The target, a YdhG-like domain-containing protein from Flavobacterium: MLHNIKWGSDVYSVGKRNVLGIAGFKNFFAIWFFEGHLLADHQEVLVNAQEGKTKFLRQWRFTDIAELDKNTVMAYVFEAIENAKTKPKPI

The starting binder, a nanobody: QVQLVESGGGLVQPGGSLRLSCAASRSLDYFAYMGWYRQAPGKERESVASHYVFGGINYADSVKGRFTISRDNAKNTVYLQMNSLKPEDTAVYYCTTDDLLTTDSSWGQGTQVTVSS

Predicted complex (target, then binder):
Amino acid sequence: MLHNIKWGSDVYSVGKRNVLGIAGFKNFFAIWFFEGHLLADHQEVLVNAQEGKTKFLRQWRFTDIAELDKNTVMAYVFEAIENAKTKPKPI
Amino acid sequence: QVQLVESGGGLVQPGGSLRLSCAASRSLDYFAYMGWYRQAPGKERESVASHYVFGGINYADSVKGRFTISRDNAKNTVYLQMNSLKPEDTAVYYCTTDDLLTTDSSWGQGTQVTVSS
Repeated sequence: MLHNIKWGSDVYSVGKRNVLGIAGFKNFFAIWFFEGHLLADHQEVLVNAQEGKTKFLRQWRFTDIAELDKNTVMAYVFEAIENAKTKPKPI
Repeated sequence: QVQLVESGGGLVQPGGSLRLSCAASRSLDYFAYMGWYRQAPGKERESVASHYVFGGINYADSVKGRFTISRDNAKNTVYLQMNSLKPEDTAVYYCTTDDLLTTDSSWGQGTQVTVSS
């Protein structure tokens, strides 16, 4: 994945397609999945936290670093990468 | 490709107000970034106001307290309210967006703002 600092965040892309971002906030940090709507989300951790009309963006929030299960996070990340390589972009 | 059309520029006296509009060709929820830049004659283009999908709103120091960025999602439109205008605010103002889903960016053609007696 290609890494850039954009929009006040660490943003990760595959080719020309944004995959995820990592951002810190006052009371938590988060992984943003730009096409989170495509993730199965078997752990039911993703929220649509943007006010209004977020069709695509989903957020996984962490208030304590100890809650971060590496294997589960990597499964979400690998699914997101695969979706970016294989699924059509929304029009 | 996303199209951005700015309007609302013009000639105004010092201390006056203008509201710039930027109409987008698609829903604003497709953008990770929406912002305003300006370029005065002989100067570098500079960021004026920005709204990030992950964060808040940012302003250049030279316009804080005078300019306000806002949006109307129903109209696919972003605004720049400019109050207490000064001659040094004279510039071409550009609307710009970064796409949420791709690495693409788009710019409008610009609208002239002239602050003069």

The site combined strand and loop residues of the target. The binder's Ala32, Tyr33, Tyr52 and Asp98 gathered around target Trp7, while its Phe54 lay against target Ser9, Trp32, Phe34 and Leu57. The binder's CDR3 backbone hydrogen-bonded to target Lys16 and Asn18, and its Tyr30, Leu100 and Leu101 met target Phe56.

Numbering is sequential along each chain, without an antibody scheme. All structures and binding effects here were inferred by computation, not observed.

## Round 1

Tyr30 to Asp, in CDR1, was predicted to weaken affinity. The tyrosine had rested against target Phe56 and Ile91 and hydrogen-bonded to the Ile91 backbone. Aspartate made no lasting contact, probably being too short and polar for this hydrophobic patch. The starting design remained the reference.

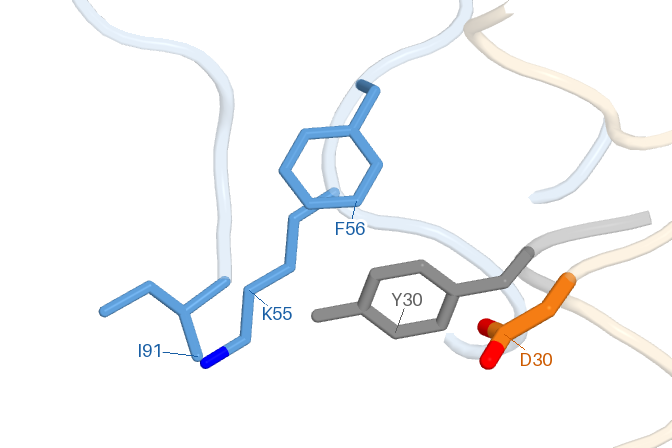
Tyr30 to Asp near target Lys55, Phe56 and Ile91, with the old side chain gray, the new one orange and target residues blue. These views use one predicted model apiece and draw its polar contacts as dashes; the text goes by what most predictions agree on, which may be fewer bonds.

## Round 2

With Tyr30 to Arg, Phe54 to Trp and Leu100 to Trp in place, the binder was predicted to bind far worse. No reliable complex could be modelled. All three original residues had touched target aromatic rings, but the damage could not be assigned to any one mutation.

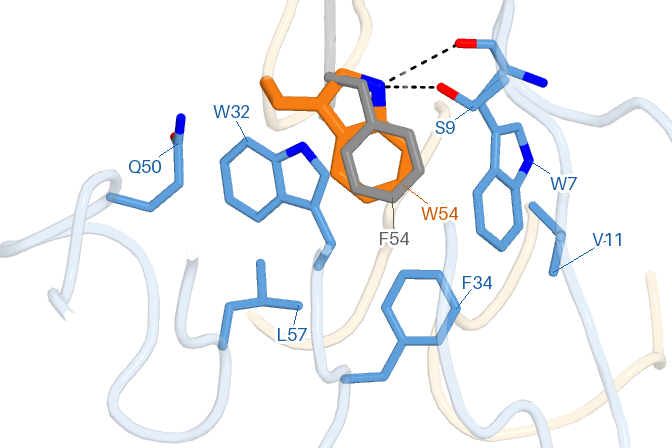
Phe54 to Trp near target Trp7, Ser9, Trp32, Phe34 and Leu57.

## Round 3

Following Leu100 to Phe, in CDR3, the binder was expected to bind far less tightly. Leucine had fitted against target Phe34 and Phe56, whereas the variant had no dependable placement. A rigid ring may have been too bulky for that space.

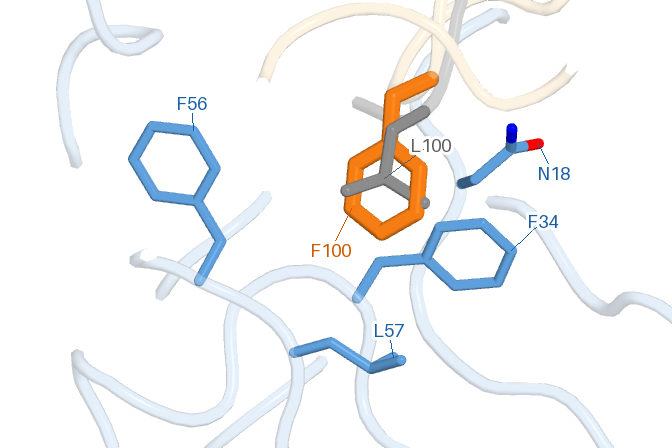
Leu100 to Phe near target Asn18, Phe34, Phe56 and Leu57.

## Round 4

Introducing Arg26 to Pro, Tyr52 to Phe and Val53 to Leu lowered predicted affinity. Phe52 still met target Trp7, and Leu53 touched target Gln50 and Leu57 but lacked valine's backbone hydrogen bond to Gln50. The binder's Tyr30 and Pro26 were both out of contact with target Ile91. New contacts, including a salt bridge from binder Asp99 to target Lys89, apparently did not compensate.

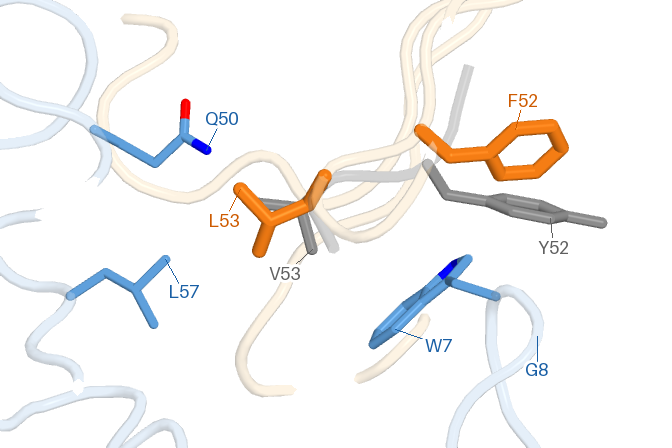
Val53 to Leu and Tyr52 to Phe near target Trp7, Gln50 and Leu57.

## Round 5

With Tyr33 to Asp, Val53 to Phe and Leu100 to Ile, binding was computed to be poorer. Asp33 stayed against target Trp7, and Ile100 exchanged target Phe56 for Leu57. Phe53 reached target Trp7, Trp32, Phe34 and Leu57, while the binder's Phe54 lost target Ser9 and Phe34. The neighbouring rings may have competed for one surface.

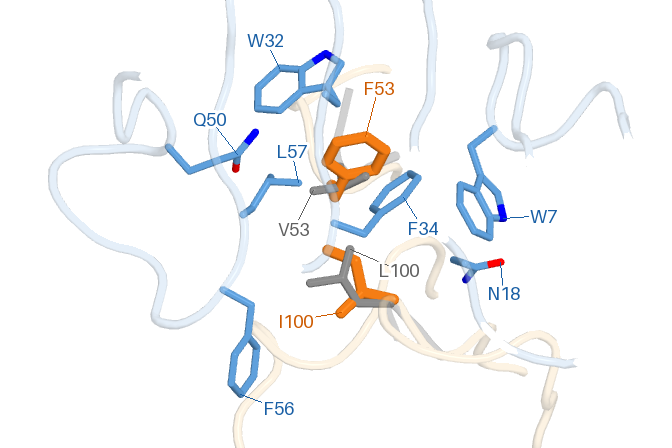
Val53 to Phe and Leu100 to Ile near target Trp7, Trp32, Phe34 and Leu57.

## Round 6

Leu101 to Asn, in CDR3, sharply weakened predicted affinity. Leucine had lain against target Glu35, Phe56 and Pro90, its backbone paired with that of target Asn18. Asparagine gave no convincing complex, suggesting that this backbone pairing needed support from a nonpolar side chain.

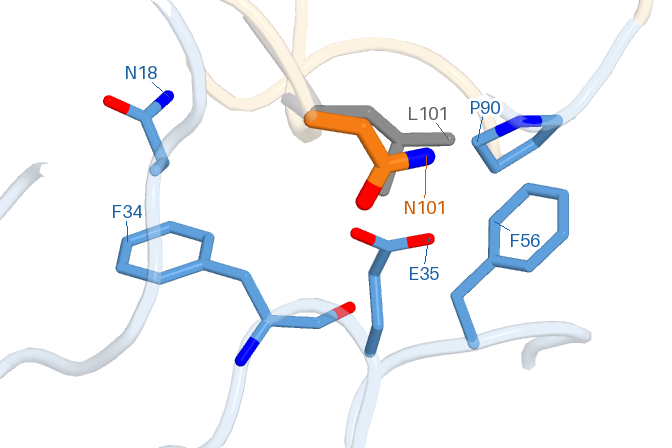
Leu101 to Asn near target Asn18, Glu35, Phe56 and Pro90.

## Round 7

With Arg26 to Lys, Phe54 to Leu and Thr103 to Leu in place, the binder was predicted to bind much worse. Its position became uncertain. Removing the ring that met target Trp32 and Phe34 was one possible cause, and disturbing Thr103 beside target Lys16 was another.

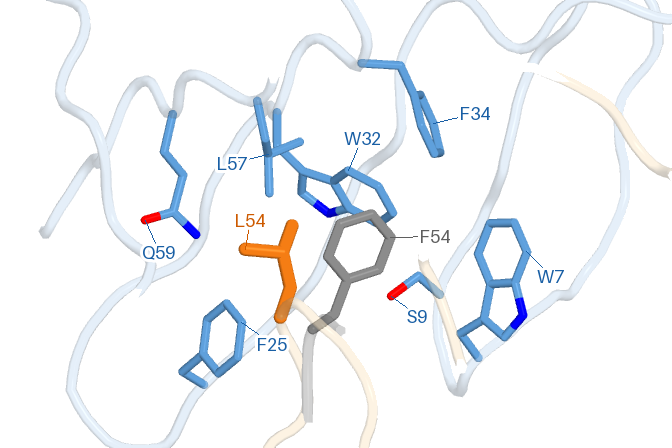
Phe54 to Leu near target Trp7, Phe25, Trp32, Phe34 and Leu57.

## Round 8

Following Tyr52 to Trp, in CDR2, the binder was expected to bind about as tightly as the reference. The larger ring kept the contact with target Trp7 and added no partner. Binder Asp99 and Thr102 lost touch with target Asn18 and Lys89, respectively, at little apparent cost. The mutation was not kept.

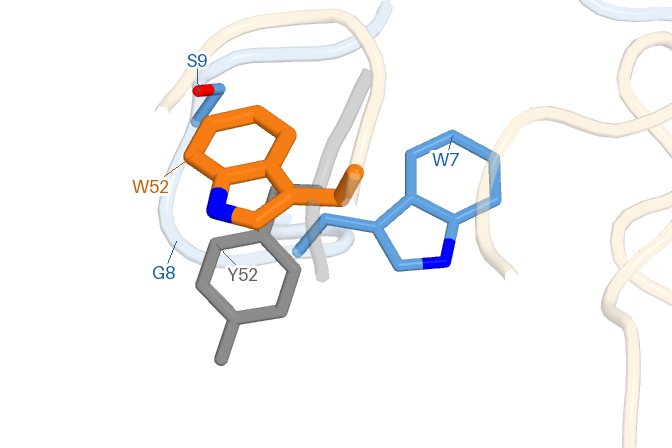
Tyr52 to Trp near target Trp7, Gly8 and Ser9.

## Round 9

Introducing Tyr52 to Leu kept predicted affinity about the same. Leucine also leaned on target Trp7, so an aromatic ring seemed unnecessary here. The reference stayed unchanged.

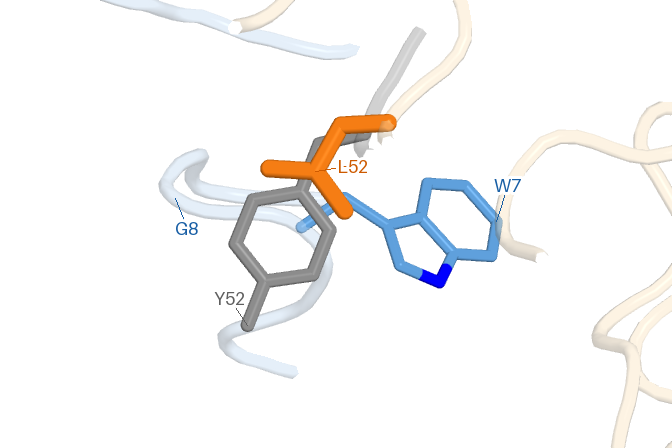
Tyr52 to Leu near target Trp7 and Gly8.

## Round 10

With Leu101 to Gln, Thr102 to Glu and Thr103 to Val, binding was computed to be far poorer. This stretch had hydrogen-bonded through its backbone to target Lys16 and Asn18, and the variant could not be placed reliably. A polar amide at position 101 echoed round 6, though the other mutations may have contributed.

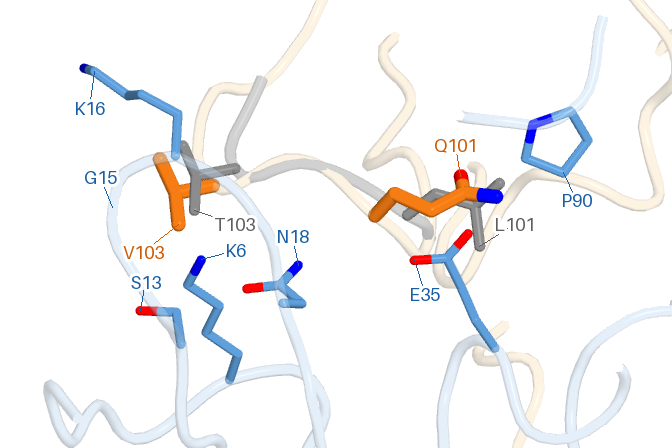
Leu101 to Gln and Thr103 to Val near target Lys16, Asn18, Glu35 and Pro90.

## Round 11

Asp98 to Val, in CDR3, greatly weakened predicted affinity, leaving no trustworthy complex. Aspartate had both touched and hydrogen-bonded to target Trp7. A carboxylate can accept a hydrogen bond from the indole NH, which valine's side chain cannot, and this probably mattered.

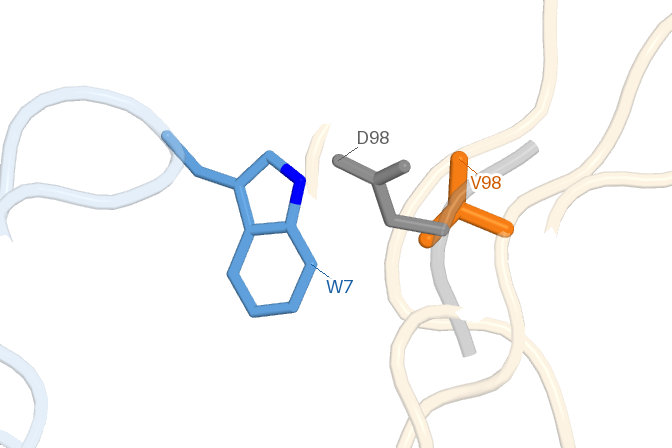
Asp98 to Val near target Trp7.

## Round 12

With Asp99 to Ser in place, the binder was predicted to bind better. Both residues hydrogen-bonded to target Asn18 through the backbone alone. Binder Arg26 took over from Tyr30 in bonding to the target Ile91 backbone, and binder Thr102 left target Lys89. These contacts did not explain the gain. The Ser99 design became the reference.

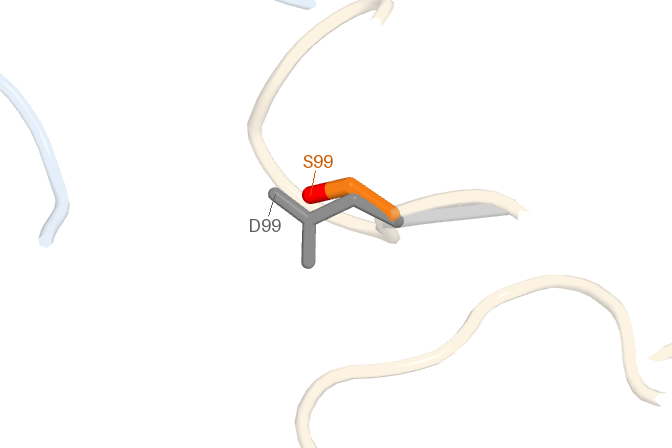
Asp99 to Ser, with no target residue near enough to draw.

## Round 13

Following Tyr52 to Trp, Asp98 to Ser and Thr102 to Ser, the binder was expected to bind much less tightly than the new reference. Ser102 kept its backbone bond to target Asn18, but Ser98 fell away from target Trp7, and Trp52 moved from Trp7 to target Ser9 and Trp32. Since Trp52 alone had been tolerated earlier, losing Asp98 was the likeliest cause.

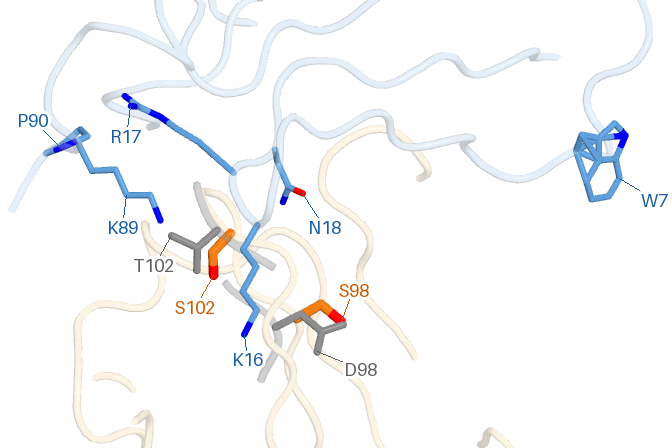
Thr102 to Ser and Asp98 to Ser near target Trp7, Asn18 and Lys89.

## Round 14

Introducing Leu100 to Tyr lowered predicted affinity steeply, and no dependable binding position emerged. As with phenylalanine, the space beside target Phe34 and Phe56 seemed to suit leucine better than a ring.

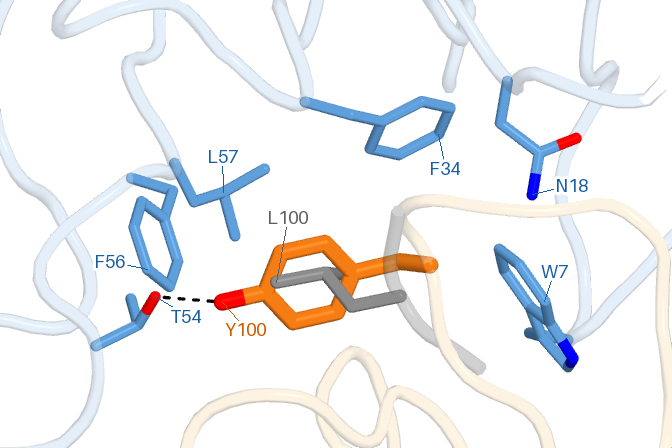
Leu100 to Tyr near target Asn18, Phe34, Phe56 and Leu57.

## Round 15

With Tyr30 to Leu, Tyr52 to Phe and Asp98 to Tyr, binding was computed to be much poorer. The complex could not be modelled with confidence. The mutations altered contacts with target Phe56 and Trp7 together, and again removed the carboxylate that had bonded to Trp7.

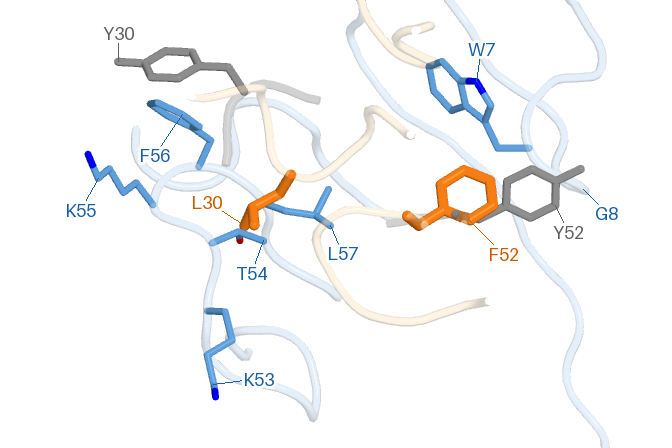
Tyr30 to Leu and Tyr52 to Phe, laid onto the earlier design's pose, near target Trp7 and Phe56.

## Round 16

Asp98 to Leu severely weakened predicted affinity and gave no reliable placement. Leucine resembles aspartate in shape but lacks its charge and side-chain hydrogen bonding, so filling the space beside target Trp7 appeared insufficient.

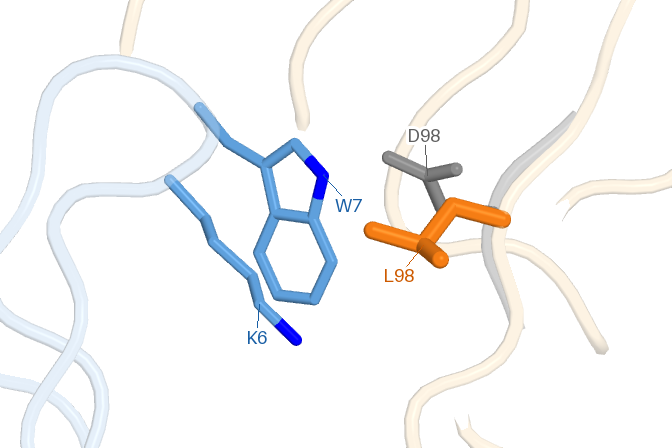
Asp98 to Leu, laid onto the earlier design's pose, near target Lys6 and Trp7.

## Round 17

With Tyr33 to Ile in place, in CDR1, the binder was predicted to bind worse. Both side chains touched target Trp7, so the contacts alone offered no explanation. A flat ring may have covered the indole better than a branched chain did.

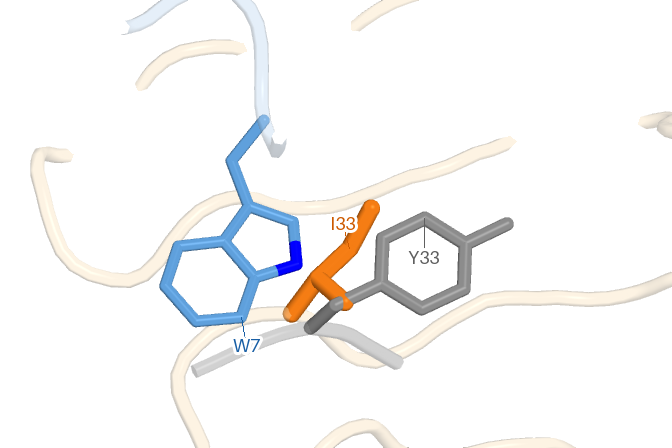
Tyr33 to Ile near target Trp7.

## Round 18

Following Asp98 to Tyr, the binder was expected to bind far less tightly, again without a credible complex. A bulky ring with a hydroxyl apparently could not replace the compact carboxylate at target Trp7. This mutation alone could have accounted for round 15.

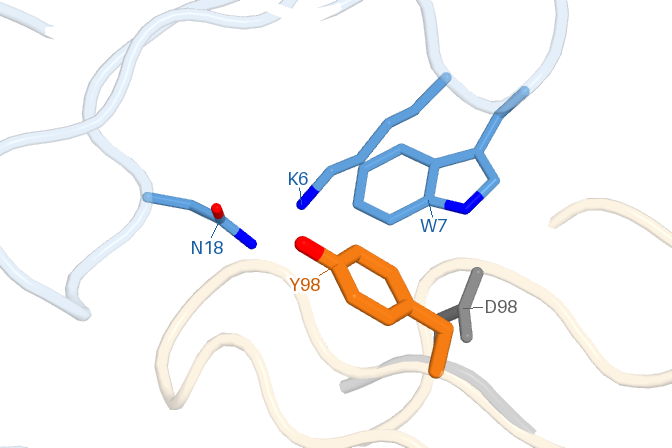
Asp98 to Tyr, laid onto the earlier design's pose, near target Lys6, Trp7 and Asn18.

## Round 19

Introducing Ala32 to Gly, Tyr52 to Asn and Leu101 to Phe raised predicted affinity. Gly32 only grazed target Trp7, but Asn52 kept tyrosine's contact with Trp7 and added a hydrogen bond to its backbone. Phe101 retained target Asn18, Phe56 and Pro90 and reached Glu35, which leucine no longer touched in the reference. Binder Asp29 settled against target Thr54 and Phe56 and bonded to the Lys55 backbone, while binder Leu100 left Phe56. No single mutation could be credited, and all three were kept.

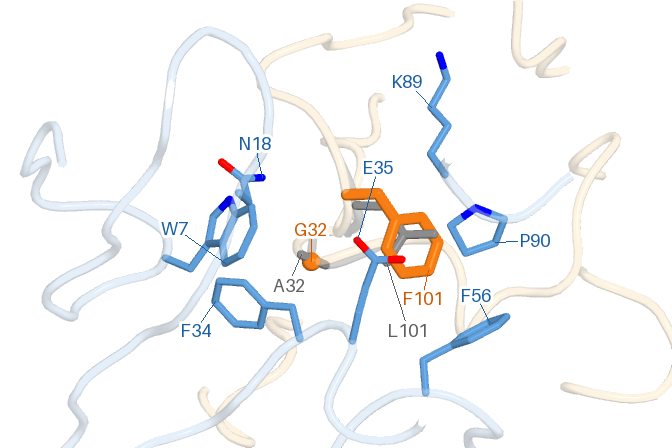
Leu101 to Phe and Ala32 to Gly near target Trp7, Glu35, Phe56 and Pro90.

## The final design

The best design carried Gly32, Asn52, Ser99 and Phe101: QVQLVESGGGLVQPGGSLRLSCAASRSLDYFGYMGWYRQAPGKERESVASHNVFGGINYADSVKGRFTISRDNAKNTVYLQMNSLKPEDTAVYYCTTDSLFTTDSSWGQGTQVTVSS

It was predicted to bind far better than the start, with moderate confidence in the modelled interface.

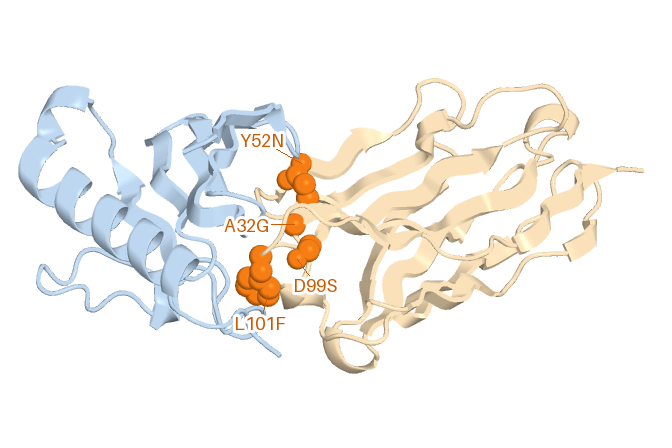
The final complex, with the target pale blue, the binder pale orange and side chains that differ from the start as orange spheres.

## What this target wanted

Around target Trp7, the predictions favored the binder's Asp98, whose every replacement came with a large loss, and Tyr33. Binder position 52 was permissive, accepting Trp or Leu and holding Asn in the best design.

Along target Phe34, Phe56 and Pro90, they favored nonpolar side chains of suitable size: Leu at binder position 100, Leu or Phe at 101, and Tyr at 30. The binder's Phe54 covered target Trp32 and Phe34, although it was never mutated alone. The CDR3 backbone from 99 to 103 held target Asn18 and Lys16, with Ser preferred to Asp at 99.

The predictions argued against replacing the binder's Asp98, and against aromatic rings at 100, polar amides at 101, aspartate at 30 and isoleucine at 33.